Reading a nanobody interface with a RelE/StbE family toxin

The target is a RelE/StbE family addiction module toxin from Enterocloster, possibly a single domain of it: MDYKLHITEQAVEQLDWIISYLVSNLKNPTAARKLLSEIEIIYSYLESDPHIYPQCDDPFLRTKGYHKATVNHFQYVILFLIDDKSRTVYISGLFHEKENYGQKL

The starting binder is a nanobody (VHH): QVQLQESGGGLVQAGGSLRLSCAASGYSFGLYRMGWYRQAPGKEREFVAAIFFGILTEYADSVKGRFTISRDNAKNTVYLQMNSLKPEDTAVYYCAAERLFSSGEKYWGQGTQVTVSS

Computed backbone of the complex, before any changes:
Amino acid sequence: MDYKLHITEQAVEQLDWIISYLVSNLKNPTAARKLLSEIEIIYSYLESDPHIYPQCDDPFLRTKGYHKATVNHFQYVILFLIDDKSRTVYISGLFHEKENYGQKL
Amino acid sequence: QVQLQESGGGLVQAGGSLRLSCAASGYSFGLYRMGWYRQAPGKEREFVAAIFFGILTEYADSVKGRFTISRDNAKNTVYLQMNSLKPEDTAVYYCAAERLFSSGEKYWGQGTQVTVSS
Repeated sequence: MDYKLHITEQAVEQLDWIISYLVSNLKNPTAARKLLSEIEIIYSYLESDPHIYPQCDDPFLRTKGYHKATVNHFQYVILFLIDDKSRTVYISGLFHEKENYGQKL
Repeated sequence: QVQLQESGGGLVQAGGSLRLSCAASGYSFGLYRMGWYRQAPGKEREFVAAIFFGILTEYADSVKGRFTISRDNAKNTVYLQMNSLKPEDTAVYYCAAERLFSSGEKYWGQGTQVTVSS
């Protein structure tokens, strides 16, 4: 309940691309709204207690402190960093789970 | 710091059309839900329409099918096309920008008067 979210420009642009793809290419605005709803739920949990989500399995990302939240019903993951001193969660990116996102961070 | 400037209001006969514009500056596209609200004298401000991610739209039931919200990325401008206008649509129309995933960060324009005569 005490963490603020800092959403990076990359994470905003990635979400924008995915929403545009769902609506324009797949003609599925219902899926776009559901994706946004699931992300909003995750962001609410991050504000309350970001430590409920596990660190990344990848040793490089884990050493840097990255955590991962899987977006329910979608093949996307949210990568984020937790700064307990400033009580800030940095939303670093929104990736497809099969991406090599270690190379993109 | 988001700055919003509306235009396009005026007097129109019932059944007519108007197009409102809201020029925006100081924002990143994917961060803001852009919307139109309206307020008639003695009434509370009410939601009319919103657009976010440039493509995902919402409408109040009272305007659905008559009003269309859209966005011009090149001009950083949001539009409200109002067709089949009724006297009940008479109000000051406000453009608003609300930051996604963040409560309390909402910006308003100055408003533009729309008057629909019977």

The site is a mostly helical face of the toxin, where hydrophobic L15, I19, V23, L36 and I39 lie alongside charged D16, R33 and E40. The nanobody meets it with all three CDR loops. Residues are numbered sequentially along each chain, not by an antibody scheme.

All structures here are computer models, and the binding effects are predicted from them rather than measured. Each variant adds one mutation to the current lead, the best design so far, and is compared with it. Only improvements carry forward.

Variant 1. What is L56I likely to do to binding? Prediction: likely diminish it. In the starting design, CDR2 residue L56 rests against the target's P29 and R33. With isoleucine, the model cannot place the binder reliably, so there are no new contacts to read. The two side chains are the same size but branch at different points, which suggests that shape matters here.

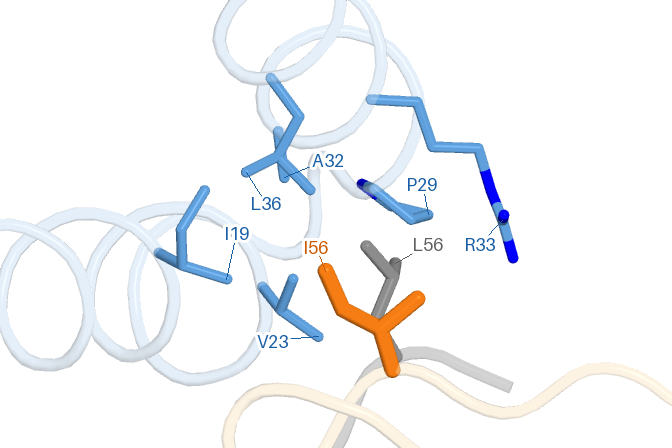
L56I, with the old side chain in gray, the new one in orange, and target residues I19, V23, P29, A32, R33 and L36 in blue. Dashes in these pictures mark polar contacts in a single prediction; a bond that most other predictions lack is treated as absent in the text.

Variant 2. Does T57W help or hurt? Prediction: it hurts. CDR2 position 57 makes a backbone hydrogen bond with the target's R33 both before and after the mutation, and the binder's I55 even gains contact with the target's S20. The contacts do not explain the loss.

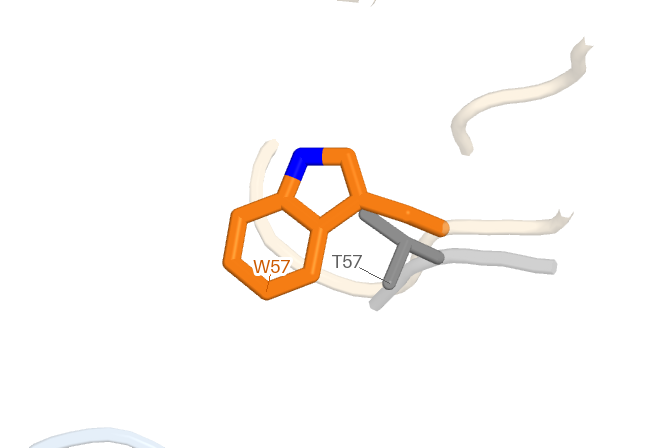
T57W, with no target residue close enough to be drawn.

Variant 3. Is binding to the target preserved in the L56Y variant? Prediction: no, it is greatly reduced. Replacing the leucine that lies against the target's P29 and R33 again leaves the binder's placement uncertain. A rigid ring with a polar tip probably fits poorly in a space that suits leucine.

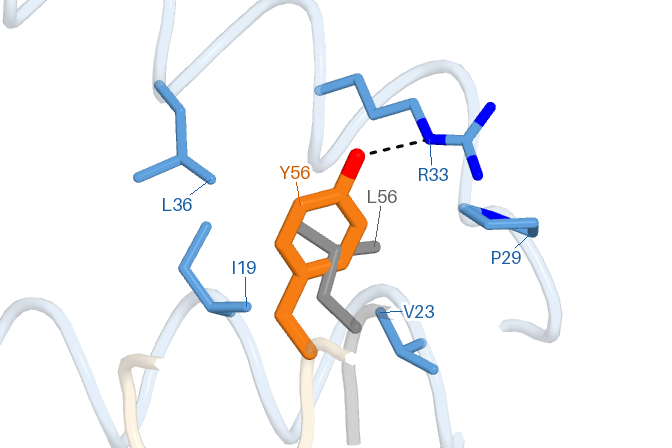
L56Y, shown with target residues I19, V23, P29, R33 and L36.

Variant 4. What happens to binding if we go with F52Y? Prediction: nothing really; it is roughly unchanged. F52 in CDR2 sits against the target's L36, whereas tyrosine only grazes it. The added hydroxyl seems tolerated but brings no advantage, so F52 stays.

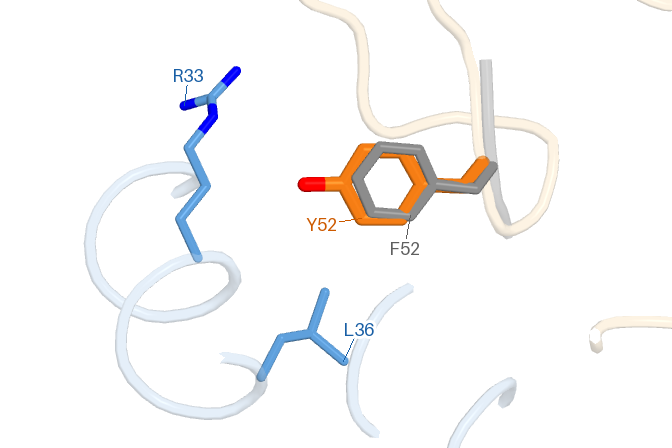
F52Y, shown with target residues R33 and L36.

Variant 5. What is E58T likely to do to binding? Prediction: likely weaken it. E58 in CDR2 only brushes the target's R33, yet with threonine the model finds no dependable arrangement of the complex. Opposite charges attract even without close packing, so the short, neutral threonine may give up a useful pull on that arginine.

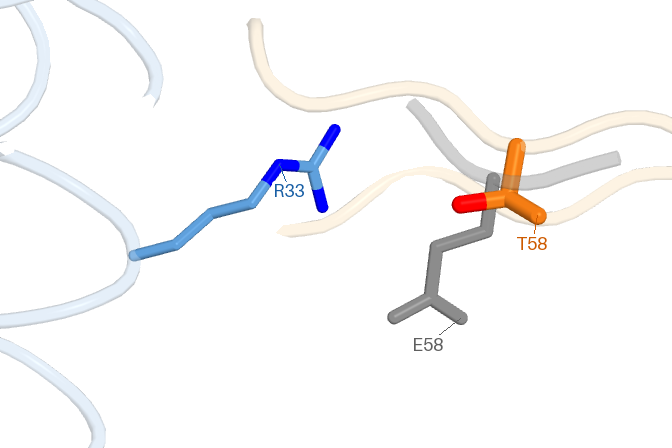
E58T, shown with the target's R33.

Variant 6. Does F29T help or hurt? Prediction: neither. In this design, neither phenylalanine nor threonine at CDR1 position 29 keeps a consistent contact with the target. That may be why so large a change in side chain matters so little.

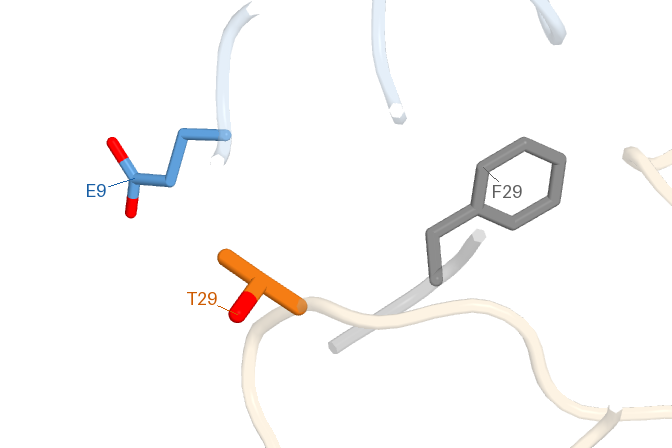
F29T, with the old binder laid onto the new pose and the target's E9 drawn.

Variant 7. Is binding preserved in the L31K variant? Prediction: no, it is reduced. L31 in CDR1 lies against the target's V12. Lysine keeps that contact and adds a salt bridge to the target's E9. An exposed salt bridge often earns little, because water already satisfies both charges, and here it may not repay the loss of leucine's hydrophobic surface.

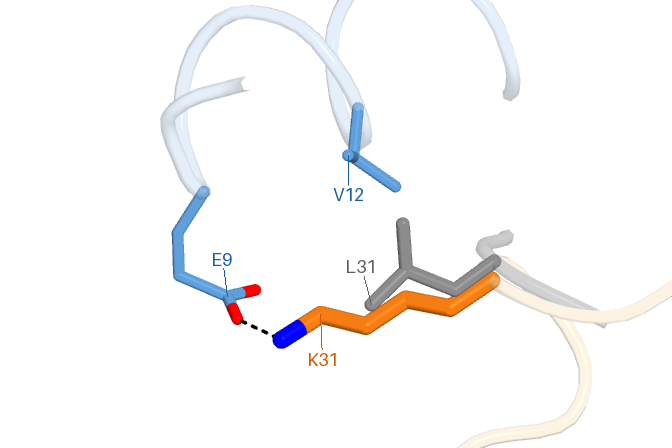
L31K, shown with target residues E9 and V12.

Variant 8. What happens to binding with F29Y? Prediction: it stays about the same. Like the phenylalanine it replaces, this CDR1 tyrosine has no lasting hold on the target. Together with F29T, this suggests that position 29 is permissive. The starting design is still the current lead.

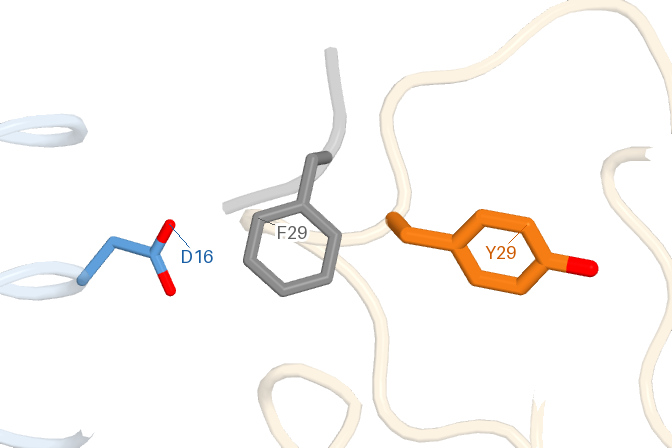
F29Y, shown with the target's D16.

Variant 9. What is G54T likely to do to binding? Prediction: likely enhance it. G54 in CDR2 makes no stable contact, while threonine hydrogen bonds to the target's D16 through both backbone and side chain. A small hydroxyl donor is a natural partner for a carboxylate, which plausibly explains the gain. Elsewhere, the binder's I55 picks up the target's S20 and F101 picks up L36, while F53 loses I19. This variant becomes the current lead.

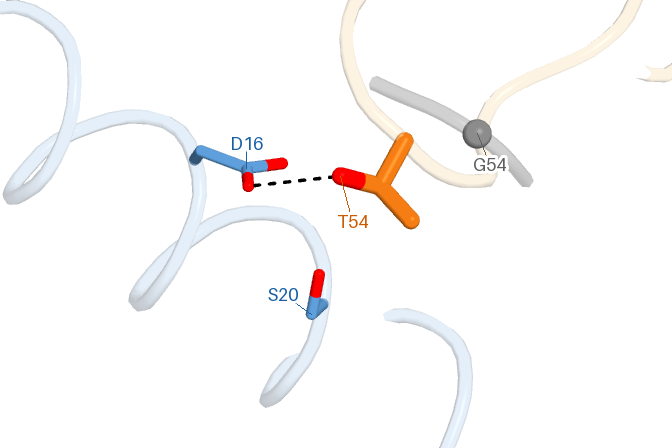
G54T, shown with target residues D16 and S20.

Variant 10. Does G30L help or hurt? Prediction: it helps. Glycine at CDR1 position 30 scarcely reaches the target's V12, but leucine settles against both V12 and D16. The binder's F29 and L31 give up contacts they had in the G54T design, with the target's D16 and I7 respectively. Covering more of the helix with a hydrophobic side chain apparently outweighs those losses. G30L joins G54T in the current lead.

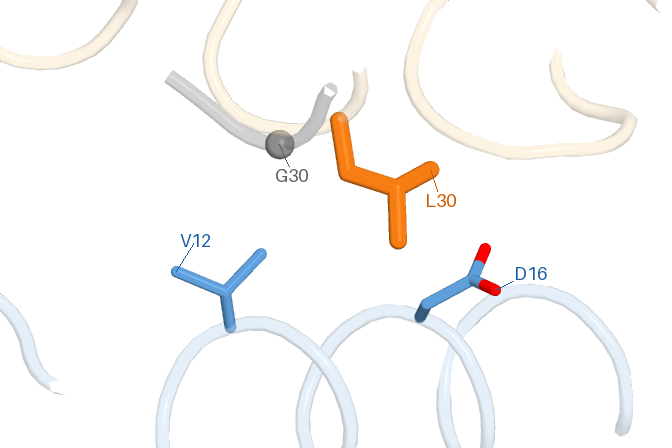
G30L, shown with target residues V12 and D16.

Variant 11. Is binding preserved in the T54D variant? Prediction: no, it drops sharply. The hydrogen bonds from T54 to the target's D16 disappear, and a negative charge now sits beside that aspartate. The binder's F53 regains the target's I19, and I55 loses S20. Repulsion on top of the lost bonds is the likely cause, reinforcing the case for a neutral donor here.

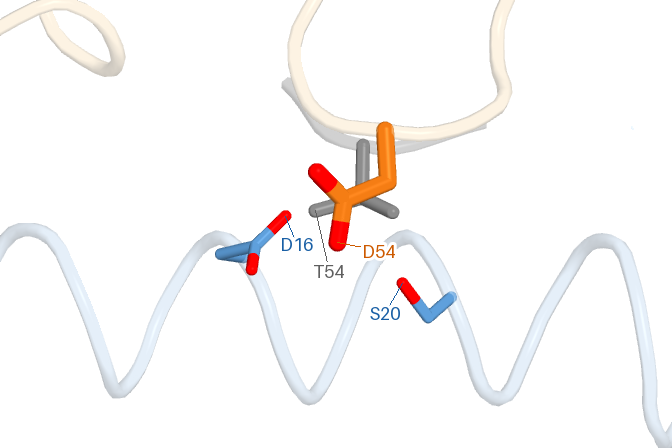
T54D, shown with target residues D16 and S20.

Variant 12. What happens to binding if we go with F53Y? Prediction: it gets weaker. F53 in CDR2 nestles against the target's L15, D16 and L36. Tyrosine keeps L15 and L36, reaches I19, and hydrogen bonds to the backbone and side chain of D16, but the binder adopts a different pose. The hydroxyl may be accommodated only by disturbing a better overall fit, so extra hydrogen bonds are no guarantee of progress.

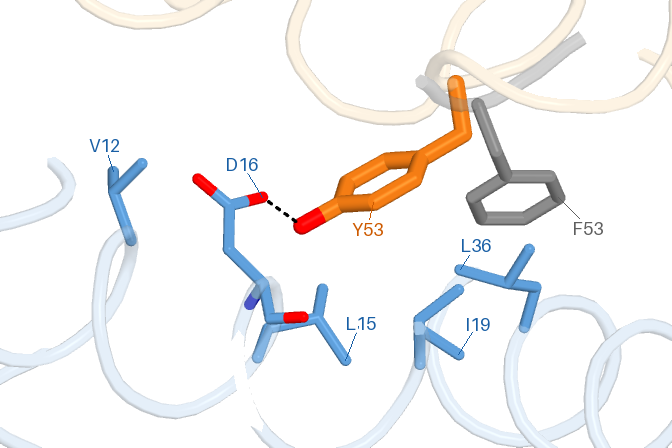
F53Y, with the old binder laid onto the new pose and target residues V12, L15, D16, I19 and L36 drawn.

Variant 13. What is F101T likely to do to binding? Prediction: likely diminish it greatly. F101 in CDR3 fits among the target's I7, L15, I39, E40 and Y43, a largely hydrophobic cluster. With threonine, the model no longer settles on a convincing complex. A small polar side chain presumably leaves this space unfilled and removes an anchor.

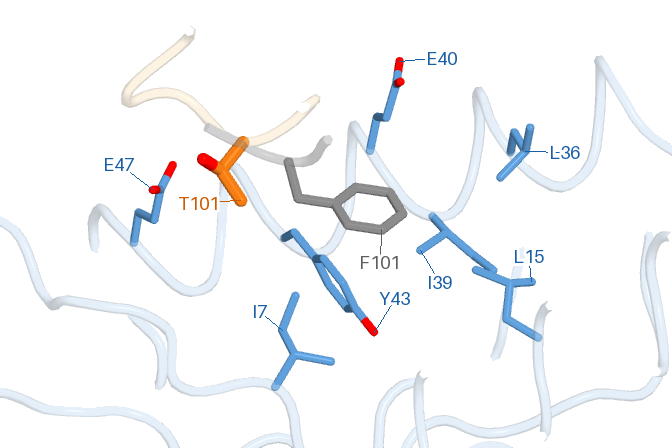
F101T, with the variant laid onto the earlier design's pose and target residues I7, L15, L36, I39, E40, Y43 and E47 drawn.

Variant 14. Does L56V help or hurt? Prediction: it hurts badly. In the current lead, L56 is surrounded by the target's I19, V23, P29, A32 and R33. Valine, like isoleucine and tyrosine before it, leaves the docking uncertain. Since smaller, larger and equally sized replacements all fare worse, this pocket appears to need leucine's particular reach and branching.

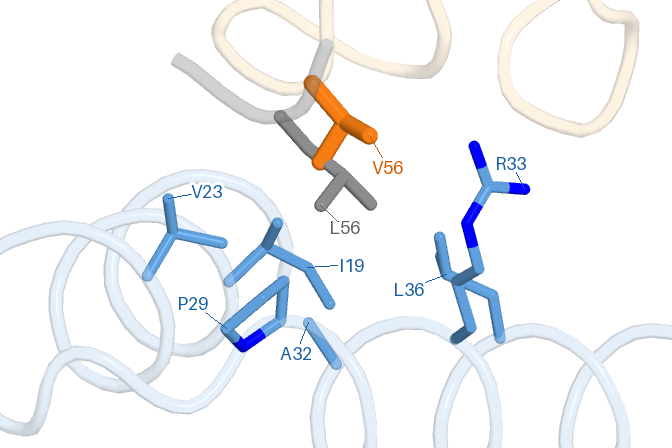
L56V, shown with target residues I19, V23, P29, A32, R33 and L36.

Variant 15. Is binding preserved in the F53I variant? Prediction: no, much of it is lost. Isoleucine still meets the target's L15 and D16 but misses L36. The binder's L30 also loses the target's D16, and F101 loses I7. Hydrophobicity alone seems insufficient: the phenyl ring spans from one target helix to the other and may help seat the neighboring loops.

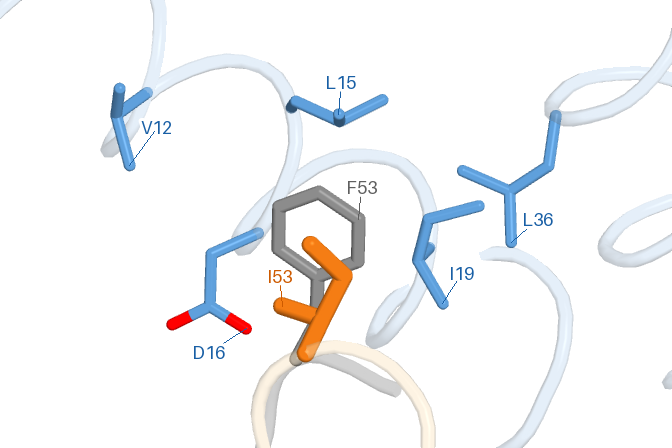
F53I, shown with target residues V12, L15, D16, I19 and L36.

Variant 16. What happens to binding with I55T? Prediction: it improves. At this CDR2 position, isoleucine and threonine both lie against the target's S20 and V23, so the contacts do not account for the gain. One possibility is that a smaller, partly polar side chain better suits a spot shared by a serine and a valine. I55T joins G30L and G54T in the current lead.

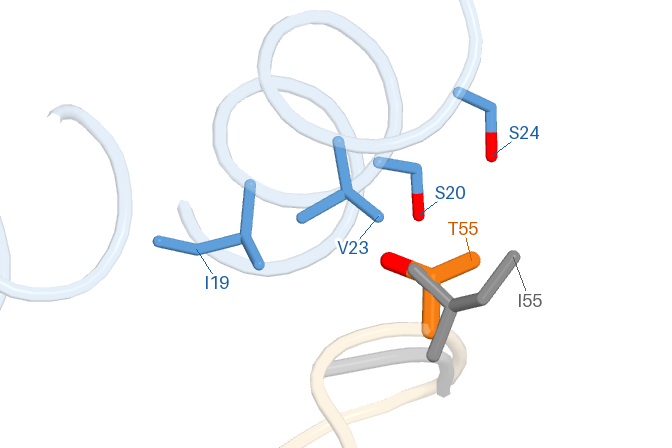
I55T, shown with target residues I19, S20, V23 and S24.

Variant 17. What is the binder mutation R33E likely to do to binding? Prediction: likely nothing. This is the nanobody's own R33, in CDR1, not the target arginine with the same number. Neither arginine nor glutamate here engages the target consistently, which probably explains why reversing the charge is tolerated.

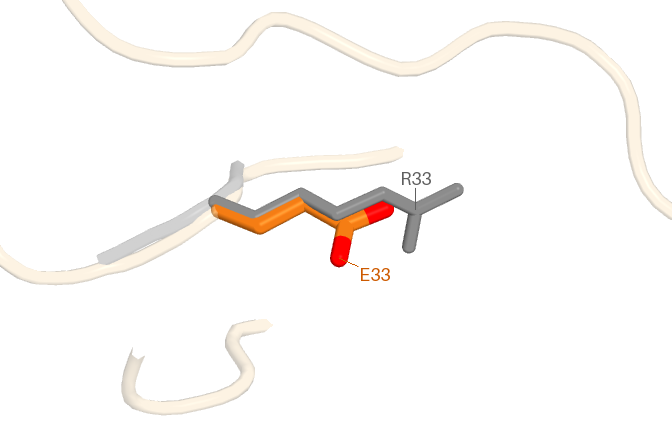
The binder's R33E, with no target residue near enough to be drawn.

Variant 18. Does F53G help or hurt? Prediction: it hurts severely. Without the ring, position 53 loses the target's L15 and L36 and only skims D16. Other binder residues gain contacts: L31 with the target's I7, F52 with L15, and T54 with D16. These apparently cannot make up for the missing side chain.

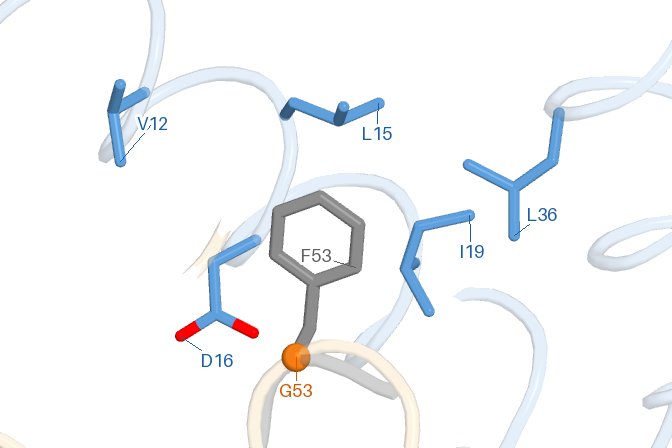
F53G, shown with target residues V12, L15, D16, I19 and L36.

Variant 19. Is binding preserved in the E105G variant? Prediction: yes, essentially preserved. CDR3 position 105 has no persistent target contact as either glutamate or glycine, so removing the side chain seems to cost little. With nothing gained, E105 stays.

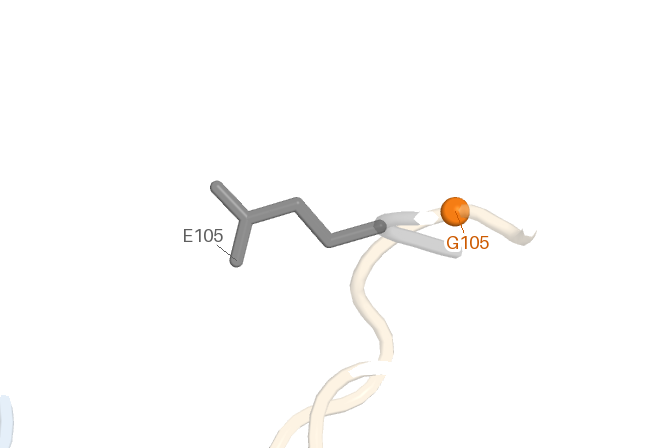
E105G, with no target residue close enough to be drawn.

The best design overall carries G30L, G54T and I55T. It is predicted to bind far better than the starting nanobody, and its interface is modelled with confidence.

Its sequence is: QVQLQESGGGLVQAGGSLRLSCAASGYSFLLYRMGWYRQAPGKEREFVAAIFFTTLTEYADSVKGRFTISRDNAKNTVYLQMNSLKPEDTAVYYCAAERLFSSGEKYWGQGTQVTVSS

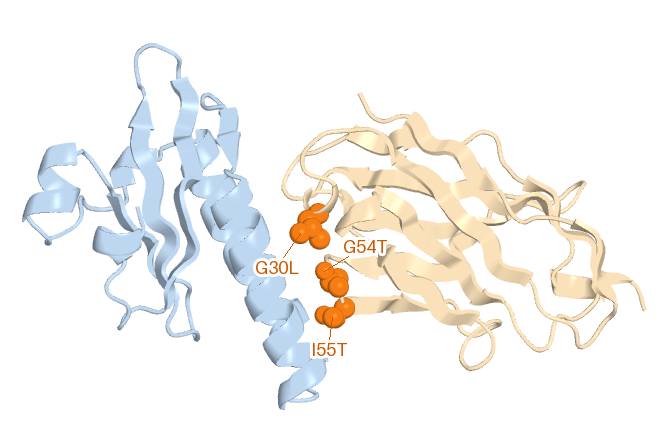
The whole final complex, with the target in pale blue, the binder in pale orange, and side chains that differ from the start as orange spheres.

What does this target want from a binder? The predictions favor a hydrophobic core with closely matched shapes. The binder's F53 bridges the target's L15 and L36, L56 fills the pocket around I19, V23, P29, A32 and R33, and F101 occupies the cluster of I7, L15, I39, E40 and Y43. Around that core, they favor leucines at binder positions 30 and 31 over the target's V12, and either phenylalanine or tyrosine at 52 near L36.

For polar contacts, the predictions favor a small neutral donor at 54 facing the target's D16, and threonine over isoleucine at 55 beside S20 and V23. They also favor keeping T57 and E58, which in the final model hold the target's R33 through a backbone hydrogen bond and a salt bridge, respectively.

They argue against a negative charge next to the target's D16, against shrinking F53 or F101, and against even conservative swaps at F53 or L56. Lysine at 31 and tryptophan at 57 are also disfavored, despite the contacts they bring. Binder positions 29, 33 and 105 tolerate the mutations tried but offer no predicted gain.